Changes to an antibody Fv against a MaoC family dehydratase

The target, a MaoC family dehydratase from Rummeliibacillus (possibly one domain of it): MKKFITAEEILHYAKISKDNASIHIDKRAAQNAGFERPIVHGMYLMGFAQSIYLKAHPHQWIRQYEMRFLHSLLVDQEIELDFDVQENFVQVCCSTLGQQSIALGTFYVKEWDS

The starting Fv, heavy and light variable domains: VH: EVQLQQSGTVLARPGTSVKMSCKASGYTFTRGSIHWVKQRPGQGLEWIGSINPEDGKTNYKQKFKGKAKLTAVTSASTAYMEVNSLTNEDSAVYYCTRQNVYGILDYWGQGTLVTVSA VL: DIQMTQTTSSLSASLGDRVTIGCRASQDIKLRLNWYQQKPDGAVRLLIYYSNALESGVPSRFSGSGSGTHFSLTISNLEQEDIGTYFCHQNRNSRTTFGSGTKLEIK

Folding the sequences together gives this model.
């Protein structure tokens, strides 16, 4: 699954989540920290991966979710999500099309009773 | 600190069996599978199989099915591998390694040397 | 099963050199490629996971790259302690496999 994450989407997320750290929204602050452009929130990636998975699996819920952030992701960049679905858990890798690993996630799923 | 402590060197005769151990510490033993890896003298690393200590479920490389048996005792935080019908081809160092929640073999035991000779 | 190929079985280099070790997978493993170092005494440790993520405590002179079927490990500014054998490893599926290894010697 591929997704282009825009600076506009991240500005909107920062406002809604109340995580307005300048490294995510201000180009000069990002440059002072050593990044060409502002960076995407780790929590945005975590929520996005969960949303994509659950949309495809509407009768499941996540009882536990862990994510490790490996490299920062610049705004205005395309990512790829690779889901590896196992019997009791799901592993997801978030990467750039330049083939850099950004984040690894593992979440444990259960079927819910209707 | 995560540690995997393996049992000591074994000298064995052809046709016999050996059972070696891998004692885990520094993490919750049921939160990750234990994998076993074979290395013959001067050779590379060859995956044997894995066991999930939580439910005892195993996976084996095809050539080791019936040759190696993986078990785990959760109360002792210890995984075991038994290799039967030993031949000279079973002379090797055997490693245990743990798989973390992200599927990565991040800690390794020191290895158990098994030497099979007539 | 997925075959992992390291065509260079041994490599000799000088202190301070930049060394690159290659690895090929028989099918697309995306980024699910890891690198291990085996010291001469047999101790094995993780260096790089998911192609290019550096394991905690590993010197930054180690780096990884690649995706799909072609991968490389690079050691910049080679040091004496880097003597050993380097293995690539895939964890794309539950039947994980290792490359044959590349032995690194210092001239």
């Amino acid at each position: 699954m591929k997704k282009f994450i825009t600076a506009e989407e991240i500005l909107h997320y920062a406002k809604i989540s109340k995580d307005n750290a300048s490294i995510h929204i201000d180009k000069r602050a990002a440059q002072n920290a050593g990044f060409e452009r502002p960076i995407v929130h780790g929590m945005y990636l975590m929520g996005f991966a969960q949303s994509i998975y659950l949309k495809a699996h509407p009768h499941q819920w996540i009882r536990q979710y862990e994510m490790r952030f490996l490299h920062s992701l610049l705004v205005d960049q395309e990512i790829e999500l690779d889901f590896d679905v196992q019997e009791n858990f799901v592993q997801v890798c978030c990467s750039t099309l330049g083939q850099q690993s950004i984040a690894l996630g593992t979440f444990y799923v259960k079927e819910w009773d209707s | 600190e995560v540690q995997l402590q393996q049992s000591g060197t074994v000298l064995a005769r052809p046709g016999t069996s050996v059972k070696m151990s891998c004692k885990a510490s520094g993490y919750t033993f049921t939160r990750g599978s234990i994998h076993w890896v074979k290395q013959r003298p001067g050779q590379g690393l060859e995956w044997i199989g894995s066991i999930n200590p939580e439910d005892g479920k195993t996976n084996y490389k095809q050539k080791f099915k019936g040759k190696a048996k993986l078990t785990a005792v959760t109360s002792a935080s210890t995984a075991y591998m038994e290799v039967n019908s030993l031949t000279n081809e079973d002379s090797a160092v055997y490693y245990c390694t743990r798989q973390n929640v992200y599927g990565i073999l991040d800690y390794w035991g020191q290895g158990t040397l098994v030497t099979v000779s007539a | 099963d997925i075959q992992m190929t390291q065509t260079t079985s041994s490599l000799s280099a000088s202190l301070g050199d930049r060394v690159t070790i290659g690895c090929r997978a028989s099918q697309d493993i995306k980024l699910r490629l890891n690198w291990y170092q085996q010291k001469p005494d047999g101790a094995v440790r993780l260096l790089i996971y998911y192609s290019n993520a550096l394991e905690s405590g590993v010197p930054s002179r180690f780096s990884g790259s690649g995706s799909g079927t072609h991968f490389s490990l690079t050691i910049s500014n080679l040091e004496q302690e880097d003597i050993g054998t380097y293995f690539c490893h895939q964890n794309r599926n539950s039947r994980t496999t290792f490359g044959s290894g590349t032995k690194l010697e210092i001239k």

The site lay mostly on the target's strands. Heavy Tyr102 rested against target Glu66, Met67, Arg68, Leu104 and Gly105, while light Leu31, Tyr49, Tyr50 and Asn52 covered the neighbouring surface around target Leu70, Cys93 and Ser101. Light Lys30, Arg32 and Arg92 formed salt bridges with target Asp82. Residues are numbered sequentially along each chain, without an antibody numbering scheme. All structures and binding outcomes here came from computer prediction, not experiment.

The first mutant, heavy Y102K + light Y50S, was predicted to be far less able to bind than the starting design, which served as the template. It could not be placed reliably on the target. Both changes removed rings that had lain against target Leu104, and the lysine would have brought positive charge near target Arg68, but their effects could not be separated.

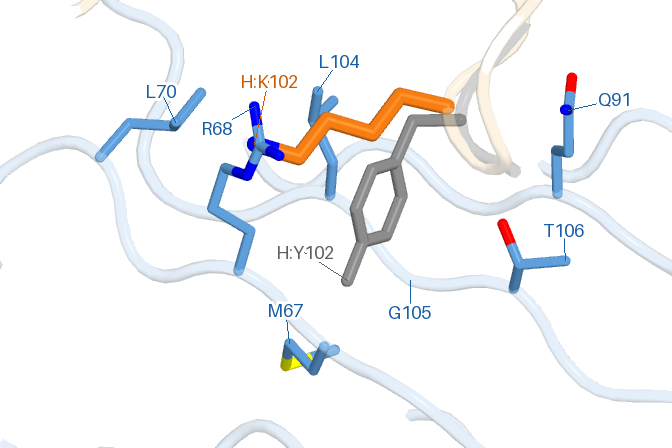
Heavy Y102K laid onto the earlier pose near target Met67, Arg68 and Leu104, with the old side chain gray, the new one orange and target residues blue. Throughout, dashed lines are the polar contacts of just the one model drawn; a bond that most other predictions lack is treated as absent in the text.

Given heavy Y102N alone, the binder was expected to bind far worse. Again no dependable pose emerged. A short, polar asparagine presumably could not cover the surface from target Glu66 to Gly105 as the ring at this CDR-H3 position had.

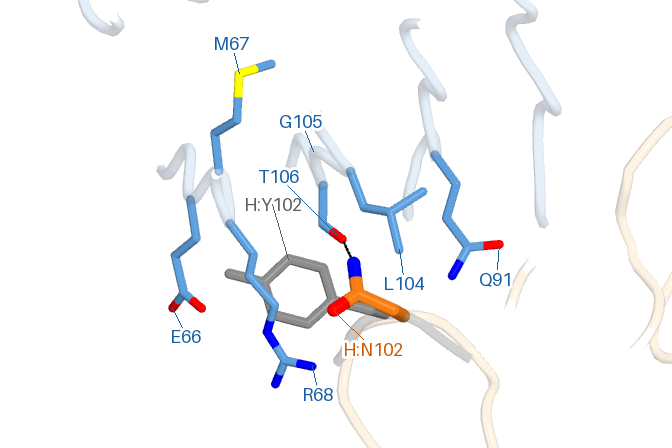
Heavy Y102N with target Glu66, Met67, Arg68 and Leu104.

Heavy S33F + heavy Y102F + light N52T was probably a better binder. In CDR-H1, where the serine had made no lasting contact, Phe33 reached target Phe89. Heavy Phe102 kept the tyrosine's packing, suggesting that the hydroxyl was dispensable. Light Thr52 still hydrogen-bonded to target Ser101, and traded a bond to the Gln99 backbone for packing against Gln100. The gain belonged to the set, which became the template.

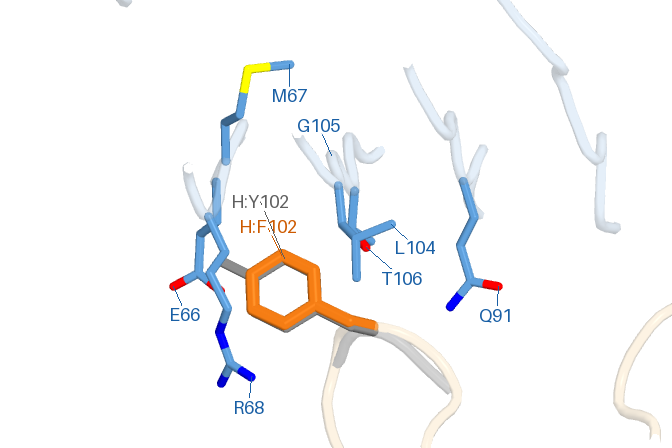
Heavy Y102F with target Glu66, Met67, Arg68, Leu104 and Gly105.

The heavy R31K mutant roughly kept its predicted affinity. The arginine's salt bridge to target Glu66 disappeared and the lysine only grazed Gln64, so that bridge apparently contributed little. The template stayed.

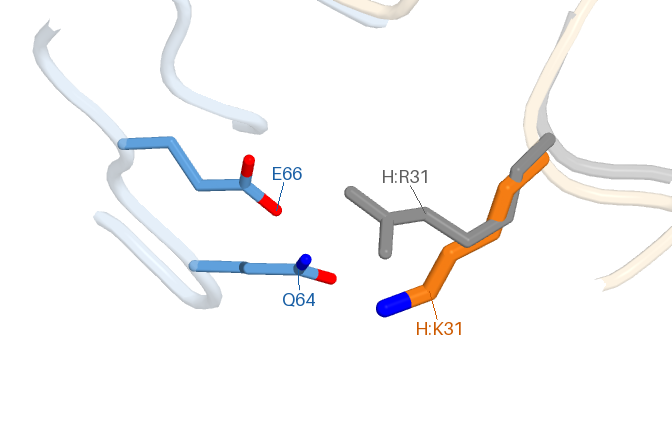
Heavy R31K with target Gln64 and Glu66.

Heavy F102N was likely very detrimental to binding relative to the template. The ring's packing gave way to an uncertain pose, as it had when asparagine replaced tyrosine. Even the improved template seemed to depend on a large ring here.

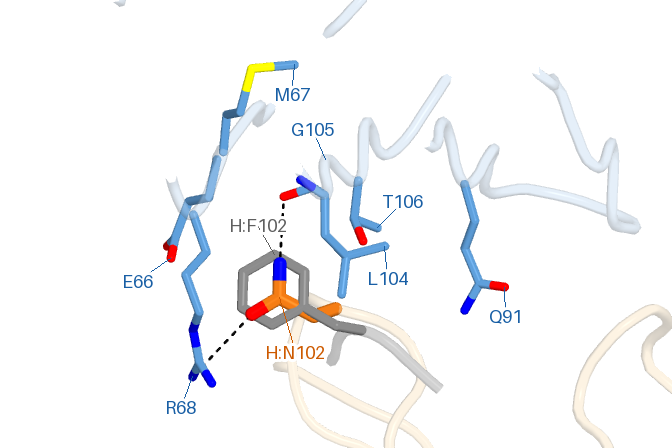
Heavy F102N with target Glu66, Met67, Arg68 and Leu104.

Heavy N100E + heavy F102T was thought to leave the binder much less able to bind. Heavy Asn100 had only brushed target Arg68, and with no trustworthy pose there was no evidence that glutamate could pair with it. Loss of the ring at 102 was a plausible cause, though the glutamate was never tried alone.

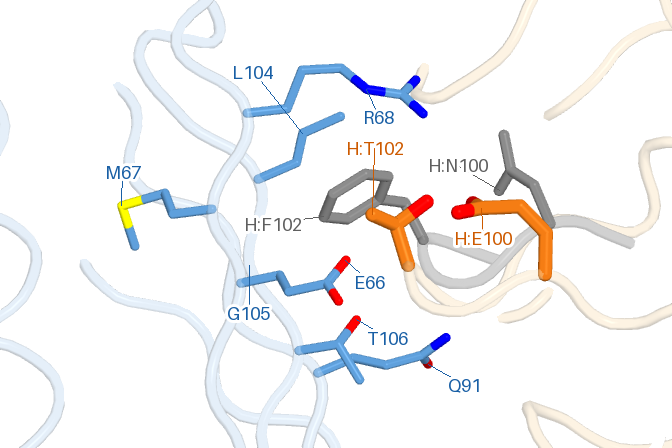
Heavy F102T and N100E with target Glu66, Arg68 and Leu104.

With light N91F, the binder was expected to bind better. The asparagine in CDR-L3 had no steady contact, and the phenylalanine scarcely reached target Asp84. However, light Arg32 gained a hydrogen bond to the target Gln91 backbone, and the backbone of light Asn93 gained one to Asp84. The ring may have helped indirectly by settling these loops. This mutant became the template.

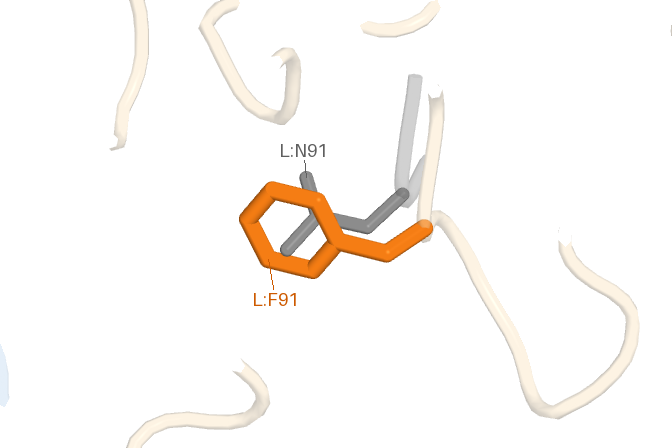
Light N91F, with no target residue close enough to be drawn.

Heavy R31G + light R32N + light A53Y was probably a much worse binder. Light Arg32 had bridged to target Asp82 and Asp84 and bonded to the backbone of Asp82 and Gln91, whereas asparagine managed only a hydrogen bond to Asp84. Heavy Gly31 gave up the Glu66 bridge. Light Tyr53 made new contacts with target Leu70, His71 and Ser101, but packing by heavy Phe102 and light Tyr49 thinned. Losing a positive charge over the acidic patch was a likely contributor, though it was not isolated.

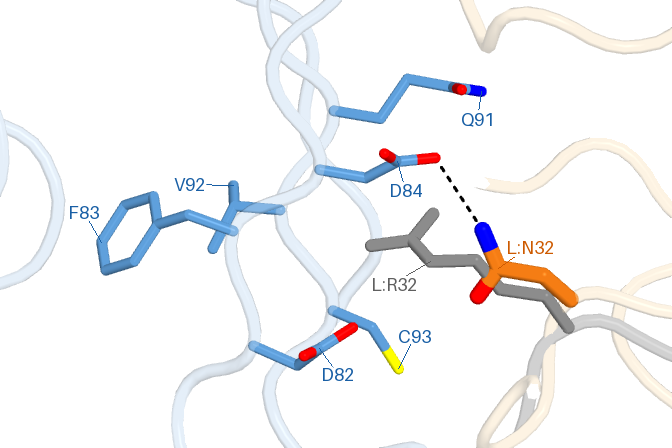
Light R32N with target Asp82, Asp84 and Gln91.

The heavy R31K + light Y49N + light S94R mutant lost predicted affinity. Light Tyr49, a framework residue, had hydrogen-bonded to target Arg68 and packed against Leu70 and Leu104; asparagine lost the bond and hardly reached the leucines. Light Arg94, like the serine, merely skimmed target Gln86, and light Asn93 lost its bond to Asp84. Since heavy R31K had been neutral earlier, suspicion fell on the light changes.

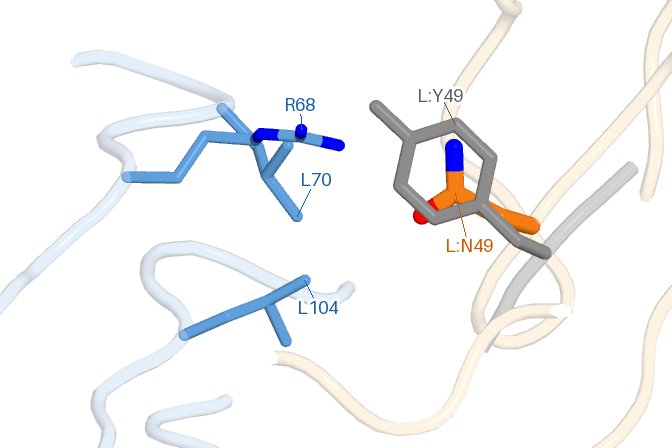
Light Y49N with target Arg68, Leu70 and Leu104.

Light L31F + light R32K + light Y50F was likely to harm binding severely. Phe31 lost the leucine's contact with target Cys93 and lay toward Ser95 and Gln100. Lys32 kept the bridge to Asp84 but lost Asp82 and the backbone bonds, perhaps because lysine lacks arginine's broad hydrogen-bonding head. Phe50 still packed against Cys93 and Leu104 but no longer bonded to Ser101. No one change could be blamed.

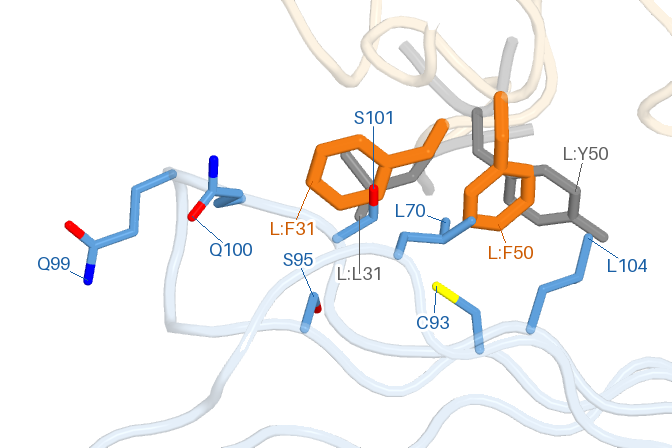
Light L31F and Y50F with target Leu70, Cys93, Ser101 and Leu104.

Heavy N100G + light T96N was thought to make the binder better able to bind. Neither new residue held a target contact, so direct interactions did not explain the result. Elsewhere, heavy Phe33 extended its packing to target Gln86 and Glu87, and heavy Asn52 hydrogen-bonded to Glu87 as heavy Lys57 lost its salt bridge there. A small reseating of the heavy chain was one possible reason. The pair was carried into the template.

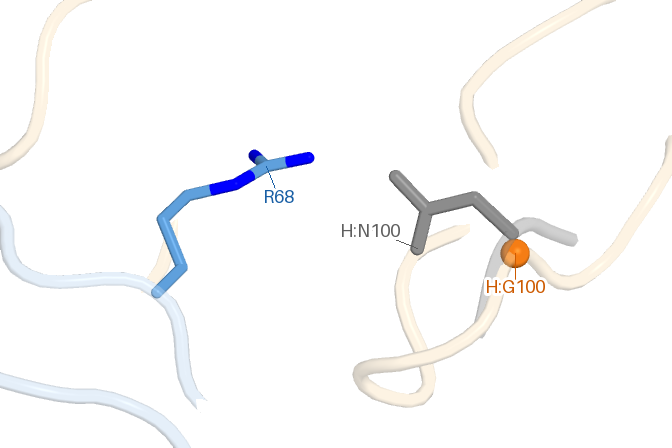
Heavy N100G with target Arg68.

Given heavy R31K + heavy F33S + light T52N, the binder was expected to bind worse. Heavy Ser33 lost the packing against target Gln86, Glu87 and Phe89, while position 31 stayed marginal. Light Asn52 bonded to target Gln99, Gln100 and Ser101, but the extra hydrogen bonds did not rescue the mutant. The result supported keeping heavy Phe33 and light Thr52 without showing which mattered more.

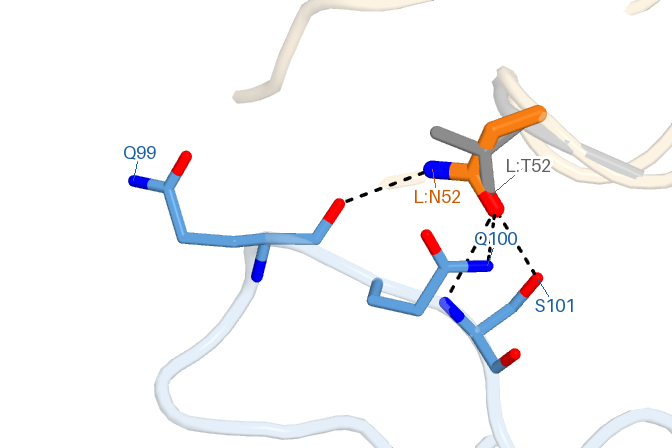
Light T52N with target Gln99, Gln100 and Ser101.

Heavy G103P + light Y49A was probably a far weaker binder. Proline packed against target Gln91, which glycine had barely reached, but it may also have constrained CDR-H3. Alanine lost the tyrosine's hold on target Arg68, Leu70 and Leu104, although light Glu55 now bridged to Arg68. Heavy Phe33 lost its packing too. Both mutants lacking light Tyr49 thus fared poorly, each with other changes present.

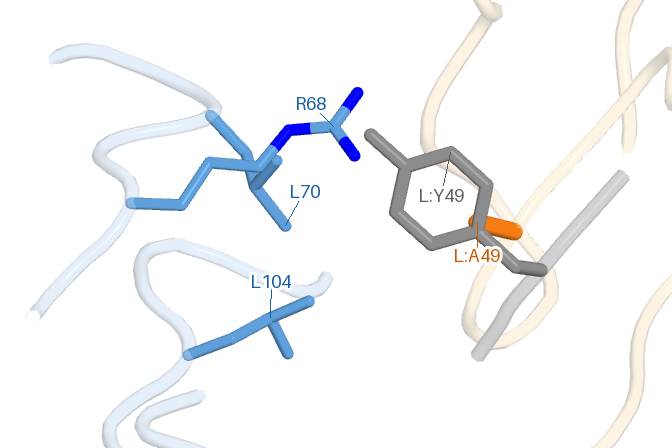
Light Y49A with target Arg68, Leu70 and Leu104.

The light L31N mutant lost much of its predicted affinity. The CDR-L1 leucine had packed against target Cys93, Gln99 and Ser101, whereas asparagine made only glancing contact with Ser101. Heavy-chain contacts with target Gln86 and Glu87 also loosened. This single change suggested that the leucine's nonpolar packing helped seat the whole Fv.

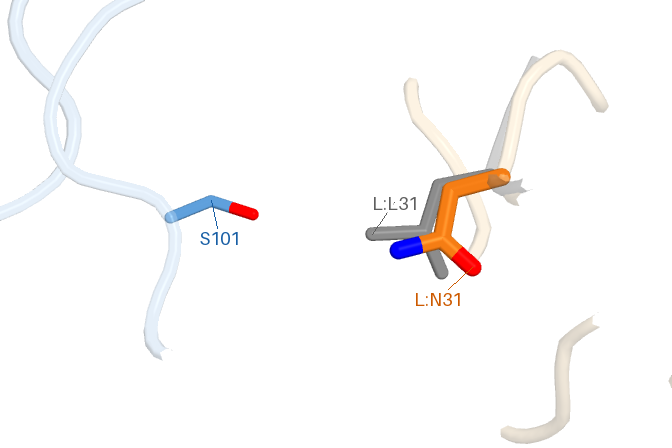
Light L31N with target Ser101, the old binder laid onto the new pose.

Heavy F33I + light L31I + light N93I was likely strongly detrimental to binding. Heavy Ile33 made none of the ring's contacts, light Ile31 kept target Cys93 and Ser101 but lost Gln99, and light Ile93 lost the backbone bond to Asp84. Hydrophobic character alone seemed insufficient, and shape may have mattered at any of these positions.

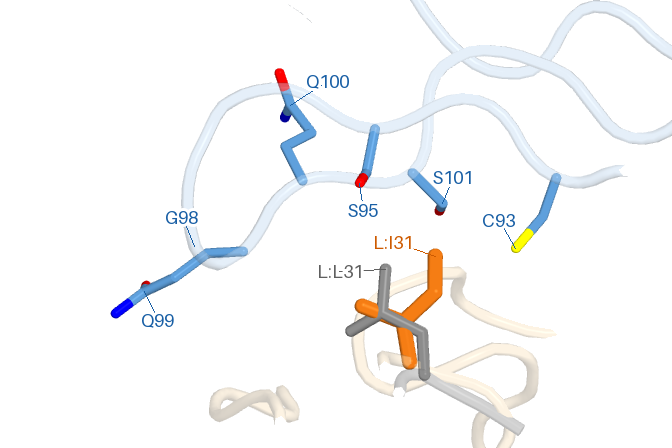
Light L31I with target Cys93, Gln99 and Ser101.

Light K30F + light Y50F + light R92I was thought to leave the binder far less able to bind, and it gave no reliable pose. Lys30 and Arg92 had formed salt bridges with target Glu80 and Asp82, respectively, and nonpolar replacements probably suited that acidic surface poorly. Removal of the Tyr50 hydroxyl could also have contributed.

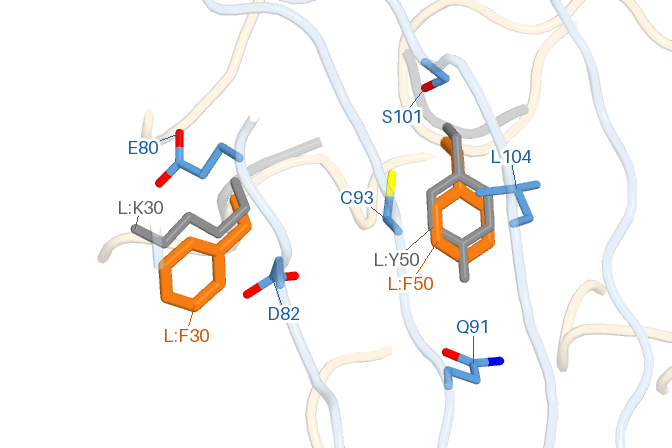
Light Y50F and K30F with target Glu80, Asp82, Cys93 and Leu104.

The best design carried heavy S33F + N100G + Y102F and light N52T + N91F + T96N. It was predicted to bind far better than the start, with a confidently modelled interface.

Its sequence: VH: EVQLQQSGTVLARPGTSVKMSCKASGYTFTRGFIHWVKQRPGQGLEWIGSINPEDGKTNYKQKFKGKAKLTAVTSASTAYMEVNSLTNEDSAVYYCTRQGVFGILDYWGQGTLVTVSA VL: DIQMTQTTSSLSASLGDRVTIGCRASQDIKLRLNWYQQKPDGAVRLLIYYSTALESGVPSRFSGSGSGTHFSLTISNLEQEDIGTYFCHQFRNSRNTFGSGTKLEIK

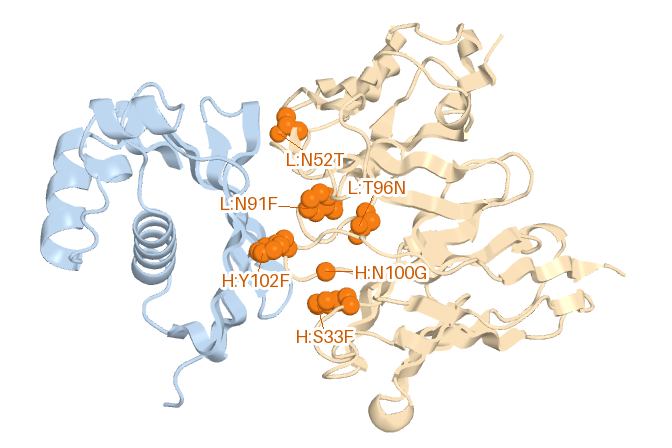
The final complex, with the target pale blue, the binder pale orange and side chains that differ from the start as orange spheres.

The predictions favored, most clearly, an aromatic ring at heavy 102 against target Glu66, Met67, Arg68, Leu104 and Gly105, and leucine at light 31 against target Cys93, Gln99 and Ser101. Asparagine at either position was very costly. Phenylalanine at light 91 helped despite little direct contact.

Evidence from combined changes favored positive side chains at light 30, 32 and 92, with arginine at 32, facing target Glu80, Asp82 and Asp84. It also favored tyrosines at light 49 and 50 around target Leu104, phenylalanine at heavy 33 against target Phe89, threonine at light 52 beside target Ser101, and heavy Gly100 together with light Asn96. The salt bridge from heavy 31 appeared dispensable. The changes to avoid were those that shrank the contacting rings, made the nonpolar contacts polar or stripped charge from opposite the acidic patch, since new contacts elsewhere did not make up for such losses in the models.